Editing a minibinder against a bacterial nucleotidyltransferase domain

The target was a bacterial polymerase beta nucleotidyltransferase domain-containing protein, possibly one domain of it: MKLLSVNEREKILKDELSRIIDIIKNEYRPDKIILFGSLASGRIHEWSDVDLLIVKNTEKRPVDRIMEICRLVHPKVGIDLFVYTPAEYEILVKEKFSLIMDILSKGRVLYEKRN

The starting design was a minibinder of 94 residues: MLSPSEIREFLFFQRFKEFMYKIKKDLDDLFKKFVEDFKKNPNDGSVEKFLRSFLKFILSNPDLRKYFKEFDEETVIFFIRLRQRRILNYLLQQ

This is the structural model for those sequences.
Amino acid sequence: MKLLSVNEREKILKDELSRIIDIIKNEYRPDKIILFGSLASGRIHEWSDVDLLIVKNTEKRPVDRIMEICRLVHPKVGIDLFVYTPAEYEILVKEKFSLIMDILSKGRVLYEKRN
Amino acid sequence: MLSPSEIREFLFFQRFKEFMYKIKKDLDDLFKKFVEDFKKNPNDGSVEKFLRSFLKFILSNPDLRKYFKEFDEETVIFFIRLRQRRILNYLLQQ
């Protein structure tokens, strides 16, 4: 049994991110995908995850959206998903929820439908 | 448009997600300790010790037990399993 180096971890996370984003864009078809956390900052550790905020208009309950994406993607690394409708996203930004404001300030938009 | 019940569910789930994100730091510290111990003295004992510590942390957390009561069991287990992927990823390199 062998632990991965930081460089090996970074490559695995970046390869997995690329695969996940491709599936989400083509099959889930969200309005926006924001990368946050250590992959967005570039400060990768041996324990780093993929962290995504996704905006998608959907009638599903908040918890079911995350389960749906995980069933599509079958993530092979640790993953955090924050999935909001446009209306929910607007509420969180207007009310300045601290976690969301941090994501918006430090995150990186990876995909945004049509501008 | 969100109905009143949809807003209530949304805000409750948002609170759960923020709690899970908050304990991520504590879990990172636990995992960091495992990595340090394994690097110093790799053996099967350090993996078992970490898994026992991880399970103890989850089962003894009163806030997590609160959310376990309010969400169905499958949902809570699902979010806990998303955290375990860090361990599995490291173990894949045998």
């Amino acid at each position: 049994m062998k632990l991965l180096s930081v460089n090996e971890r970074e490559k695995i996370l970046k390869d997995e991110l690329s695969r996940i984003i491709d599936i989400i864009k083509n099959e889930y078809r969200p309005d926006k995908i924001i990368l946050f956390g250590s992959l967005a900052s570039g400060r990768i550790h041996e324990w780093s995850d993929v962290d995504l905020l996704i905006v998608k208009n959907t009638e599903k309950r908040p918890v079911d959206r995350i389960m749906e994406i995980c069933r599509l993607v079958h993530p092979k690394v640790g993953i955090d998903l924050f999935v909001y409708t446009p209306a929910e996203y607007e509420i969180l930004v207007k009310e300045k929820f601290s976690l969301i404001m941090d994501i918006l300030s430090k995150g990186r938009v990876l995909y945004e439908k049509r501008n | 448009m969100l109905s009143p019940s949809e807003i209530r569910e949304f805000l409750f789930f948002q609170r759960f997600k923020e709690f899970m994100y908050k304990i991520k730091k504590d879990l990172d510290d636990l995992f960091k300790k495992f990595v340090e111990d394994f690097k110093k003295n790799p053996n099967d004992g350090s993996v078992e010790k970490f898994l026992r510590s991880f399970l103890k942390f989850i089962l003894s957390n009163p806030d997590l037990r609160k959310y376990f009561k309010e969400f169905d069991e499958e949902t809570v287990i699902f979010f806990i399993r998303l955290r375990q992927r860090r361990i599995l990823n490291y173990l894949l390199q045998q």

The site stretched across several target helices and loops. The binder's first helix ran from target Y84, E88 and L92, past target L99 and the acidic D49, D51 and D80, to target W47. Its fourth helix lay against target V63, I66 and M67. All structures and binding outcomes here were predicted by computation, and none was measured. Each mutant was made from the best design so far, which I'll call the baseline.

The first mutant, F31K, ranked lower than the starting design. Binder F31 had rested against target W47, and with lysine the binder could not be placed reliably. A flexible, charged side chain was perhaps a poor substitute for ring-to-ring packing.

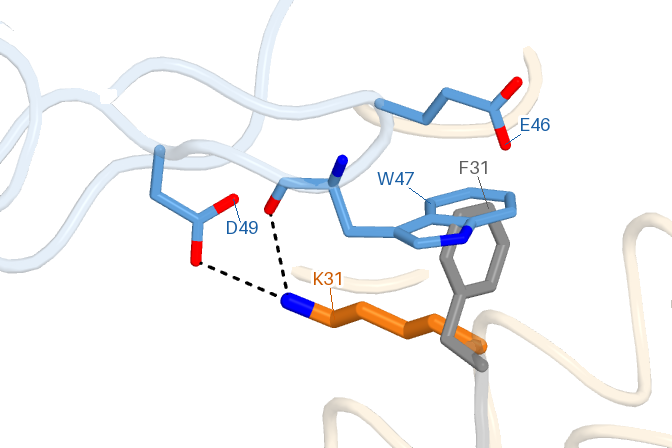
F31K near target E46, W47 and D49, with the old side chain in gray, the new one in orange and target residues in blue. Only one of the repeated predictions is pictured each time, with dashes for its possible hydrogen bonds; some don't hold up in repeat predictions, and the text doesn't count them.

F10D was predicted to be strongly deleterious. The phenylalanine had nestled among target Y84, E88 and L92, and the mutant had no dependable pose. Aspartate probably gave up nonpolar packing while bringing a negative charge close to target E88.

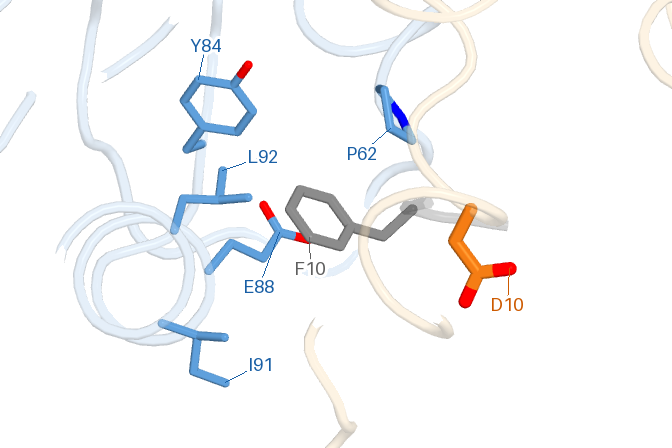
F10D beside target Y84, E88 and L92.

E18D underperformed in silico. Binder E18 had leaned on target L99. Aspartate kept the charge but was one methylene shorter, so it may have lacked the reach, although the modelled complex was too uncertain to show this.

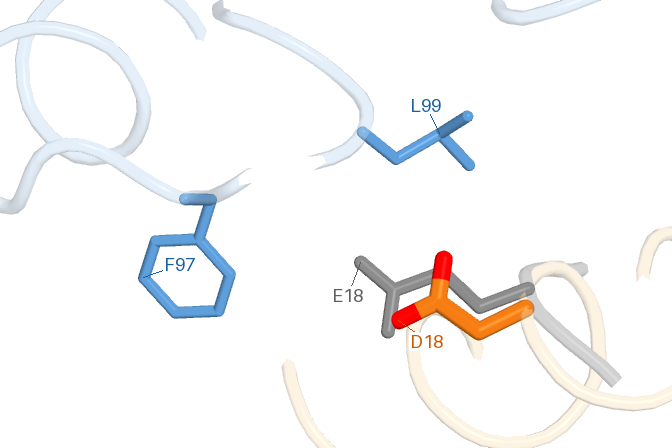
E18D with target F97 and L99.

Together, E9N and F13V were expected to hurt. Binder E9 had touched target R61 and P62, while binder F13 had covered target P62, V63 and I66. No clear pose emerged. Valine might have left that hydrophobic patch partly bare, but either edit could have been responsible.

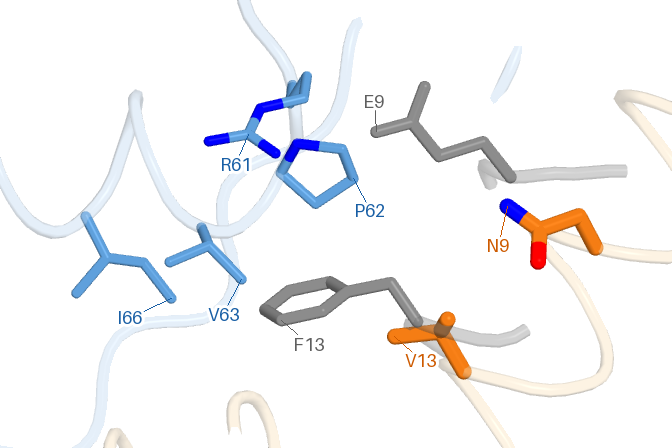
E9N and F13V by target R61, P62, V63 and I66.

The mutant carrying E9G and F10W ranked lower. Its placement was uncertain, leaving only the old contacts as a guide. Glycine removed the side chain that had met target R61 and P62 and may have loosened the helix, while tryptophan may have crowded target Y84 and E88.

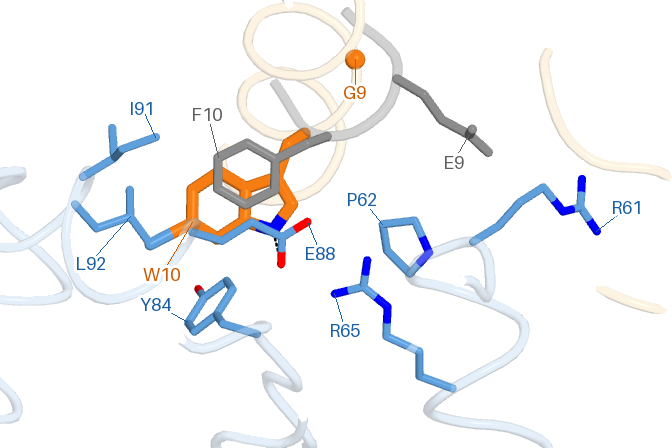
E9G and F10W among target R61, P62, Y84, E88 and L92.

F38Y with N89F was predicted to be roughly neutral, and neither edit was kept. Binder F38 had packed against target M1 and L3, whereas the tyrosine hydrogen-bonded to the backbone of target M1, possibly an even trade. Binder N89 had only grazed target R9, K76 and V77, and phenylalanine found no lasting partner.

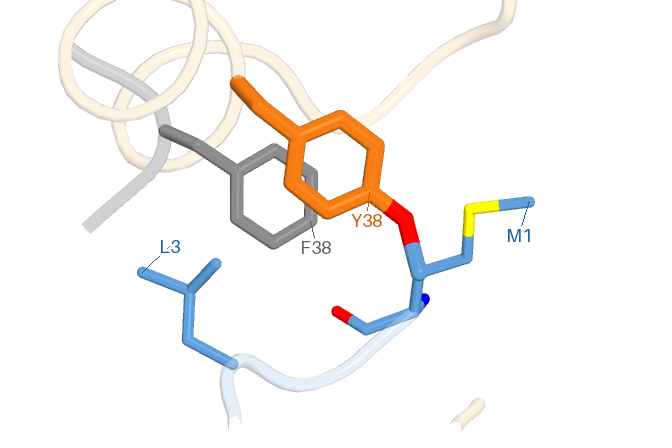
F38Y next to target M1 and L3.

Combining E18R and Y90F sent the design far down the ranking. Arginine reversed the charge beside target L99. Binder Y90 had packed against target L3 and E46 and hydrogen-bonded to the target backbone at E46 and W47, and phenylalanine had no hydroxyl to offer. Without a trustworthy pose or separate mutants, the cost could not be divided.

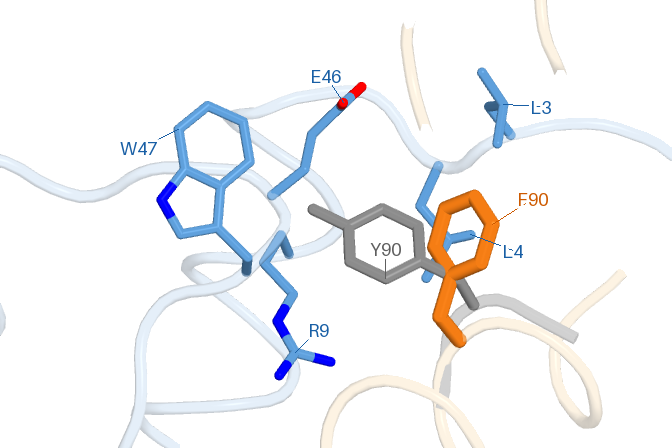
Y90F near target L3, E46 and W47.

F10I outperformed the starting design by a wide margin in silico and became the baseline. Isoleucine kept the contacts with target Y84 and E88 and exchanged target L92 for P62. Nearby, binder L2, I7 and Q14 gained packing against target E88, I91 and I100, respectively. Binder E9 lost target P62, and binder D28 and F31 lost target W47. One reading is that a compact, branched hydrophobe let this end of the helix settle more snugly.

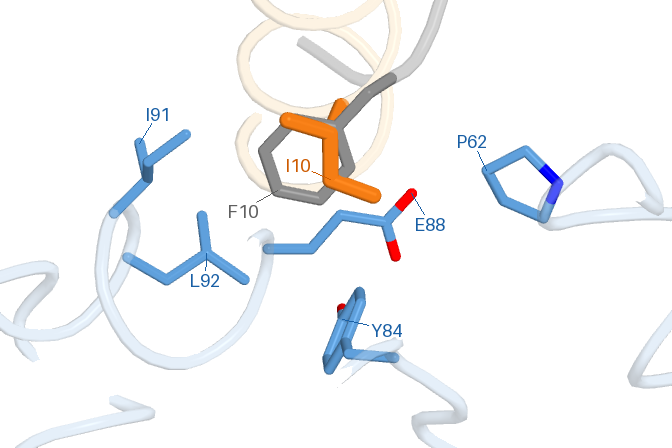
F10I among target P62, Y84, E88, I91 and L92.

On that baseline, L2F plus I10V was expected to hurt badly. Binder L2 had lain against target A87, E88 and I91, and binder I10 against target P62, Y84 and E88. The mutant could not be positioned with confidence. Valine may have been too small, phenylalanine too bulky, or both.

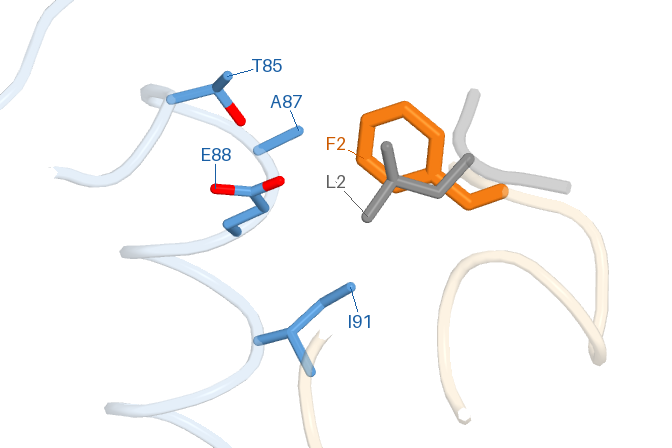
L2F beside target A87, E88 and I91.

F79M and R83F together ranked far below the baseline. Binder F79 had covered target V63 and I66, and binder R83 had formed a salt bridge with target D49. No reliable complex was obtained. Losing a positive charge beside the acidic patch was a plausible cost, though it was not tested alone.

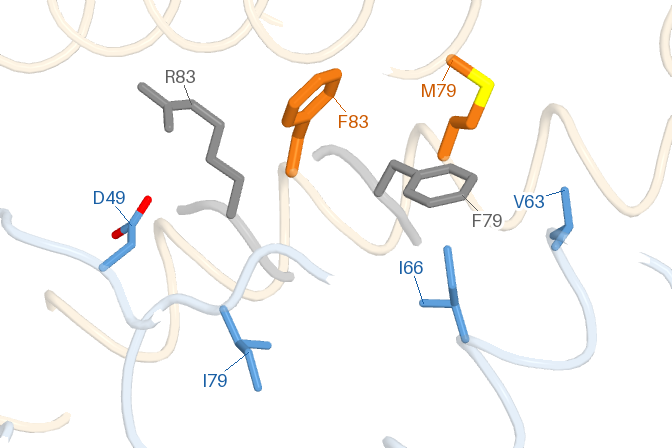
F79M and R83F laid onto the earlier design's pose, with target D49, V63, I66 and I79.

I10W underperformed severely in silico. The isoleucine had fitted against target P62, Y84 and E88, and the tryptophan mutant found no convincing arrangement. Since this edit came alone, it suggested that being hydrophobic was not enough here, and that size and shape mattered too.

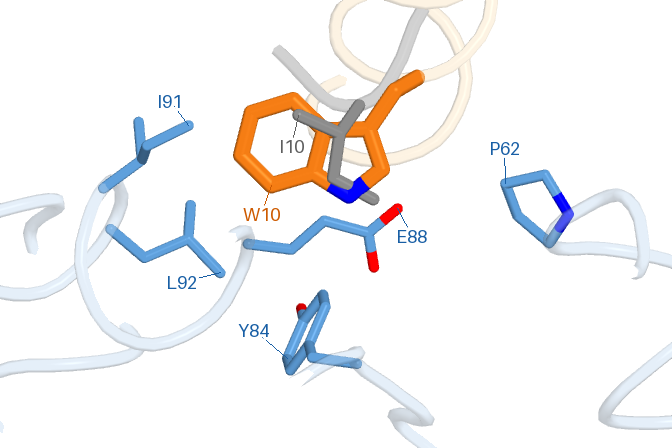
I10W with target P62, Y84 and E88.

Pairing F79M with R85Y was predicted to be deleterious. Methionine still reached target V63 but lost target I66. Tyrosine preserved the arginine's hydrogen bond to the backbone of target P75, while its packing shifted from target K76 to P75. Neighbouring contacts also rearranged, so thinner coverage of the hydrophobic patch was only one possible cause.

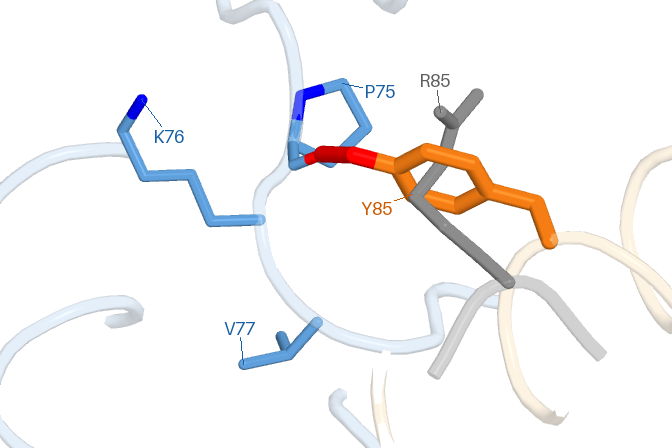
R85Y alongside target P75, K76 and V77.

The I7L and N89F mutant ranked lower than the baseline. Leucine touched target I91 as isoleucine had, and phenylalanine merely brushed target K76, where asparagine had held no steady contact. Binder R15 and E18 lost target F97, but packing appeared elsewhere, and the contacts did not clearly explain the drop.

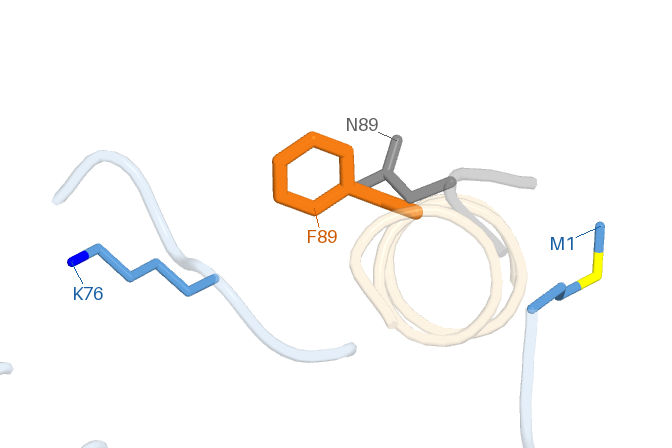
N89F with target M1 and K76.

For F13W with R86E, the prediction was strongly deleterious. Binder F13 had sat on target P62, V63 and I66. Binder R86 had packed against target W47 and the like-charged R9, and hydrogen-bonded to the backbone of target E46. The new pose was unresolved. Tryptophan may have been too large, or glutamate, despite complementing target R9, may have suited the nearby acidic loop poorly.

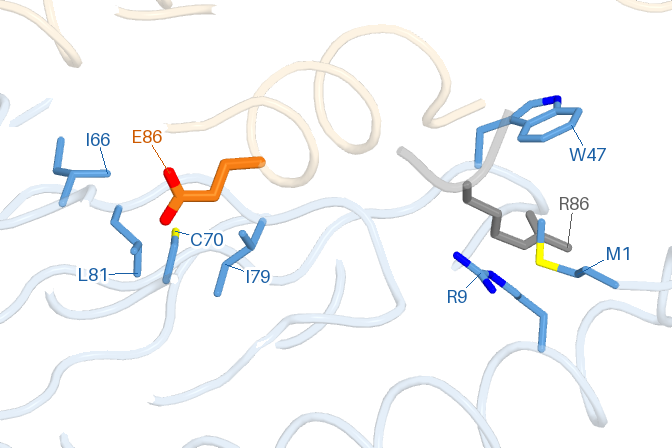
R86E laid onto the earlier design's pose, with target residues including R9 and W47.

Y21D with N89I ranked far lower. Binder Y21 had rested on target F36 and L99, whereas binder N89 had lacked a stable partner. A charge against those nonpolar residues seemed the likelier problem, but the edits came together and gave no dependable structure.

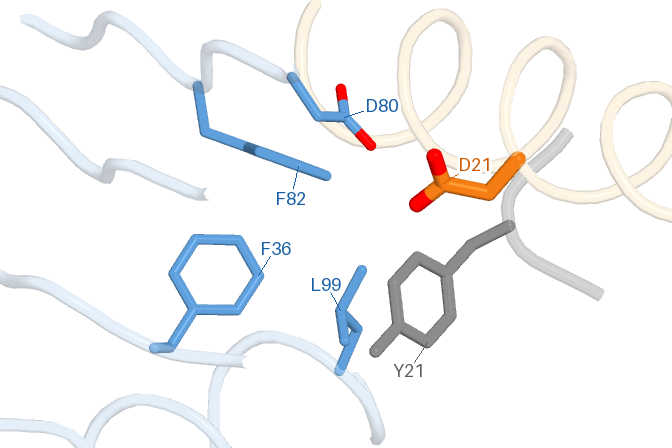
Y21D laid onto the earlier design's pose, near target F36, D80, F82 and L99.

L2M with Y21W was predicted to be beneficial, and both edits joined the baseline. Methionine kept the leucine's contacts with target A87, E88 and I91. Tryptophan retained target F36 and L99 and extended to target G37 and D51. Binder F31 regained target W47, and binder F38 and K39 picked up target L3, while binder L82 and R85 lost some contacts. The broader ring offered a plausible explanation, but neither edit was isolated.

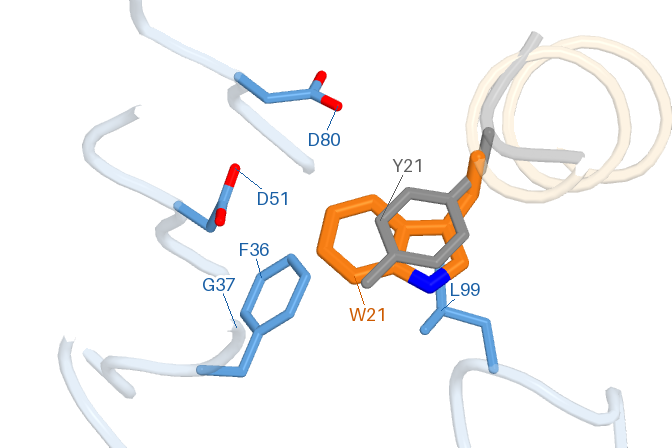
Y21W among target F36, G37, D51 and L99.

The best design overall carried L2M, F10I and Y21W, and it ranked far higher than the start, with a confidently predicted interface: MMSPSEIREILFFQRFKEFMWKIKKDLDDLFKKFVEDFKKNPNDGSVEKFLRSFLKFILSNPDLRKYFKEFDEETVIFFIRLRQRRILNYLLQQ

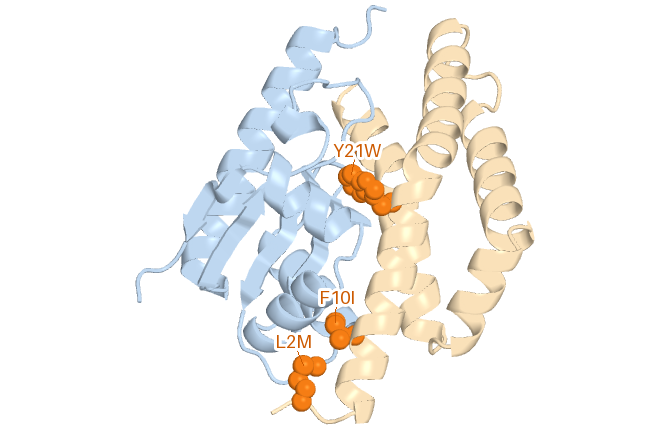
The final complex, with the target in pale blue, the binder in pale orange and side chains that differ from the start as orange spheres.

So what did this target want from a binder? Most clearly, the predictions favored a medium-sized, branched hydrophobe at binder position 10, against target P62, Y84 and E88. Isoleucine outranked phenylalanine, tryptophan and aspartate there. They also favored a broad aromatic at position 21, over target F36 and L99, at least when accompanied by methionine at position 2.

Around these, the favored binder kept F13 and F79 on target V63 and I66, F31 on target W47, and a full-length glutamate at position 18 beside target L99. Binder K17, K24, R83 and R86 supplied positive charge for the target's acidic D49, D51 and D80. The predictions argued against charge or excess bulk at position 10, lysine at 31 and aspartate at 18. More tentatively, because the evidence came from paired edits, they argued against an acid at 21 and against replacing the phenylalanines at 13 and 79 or the arginines at 83 and 86.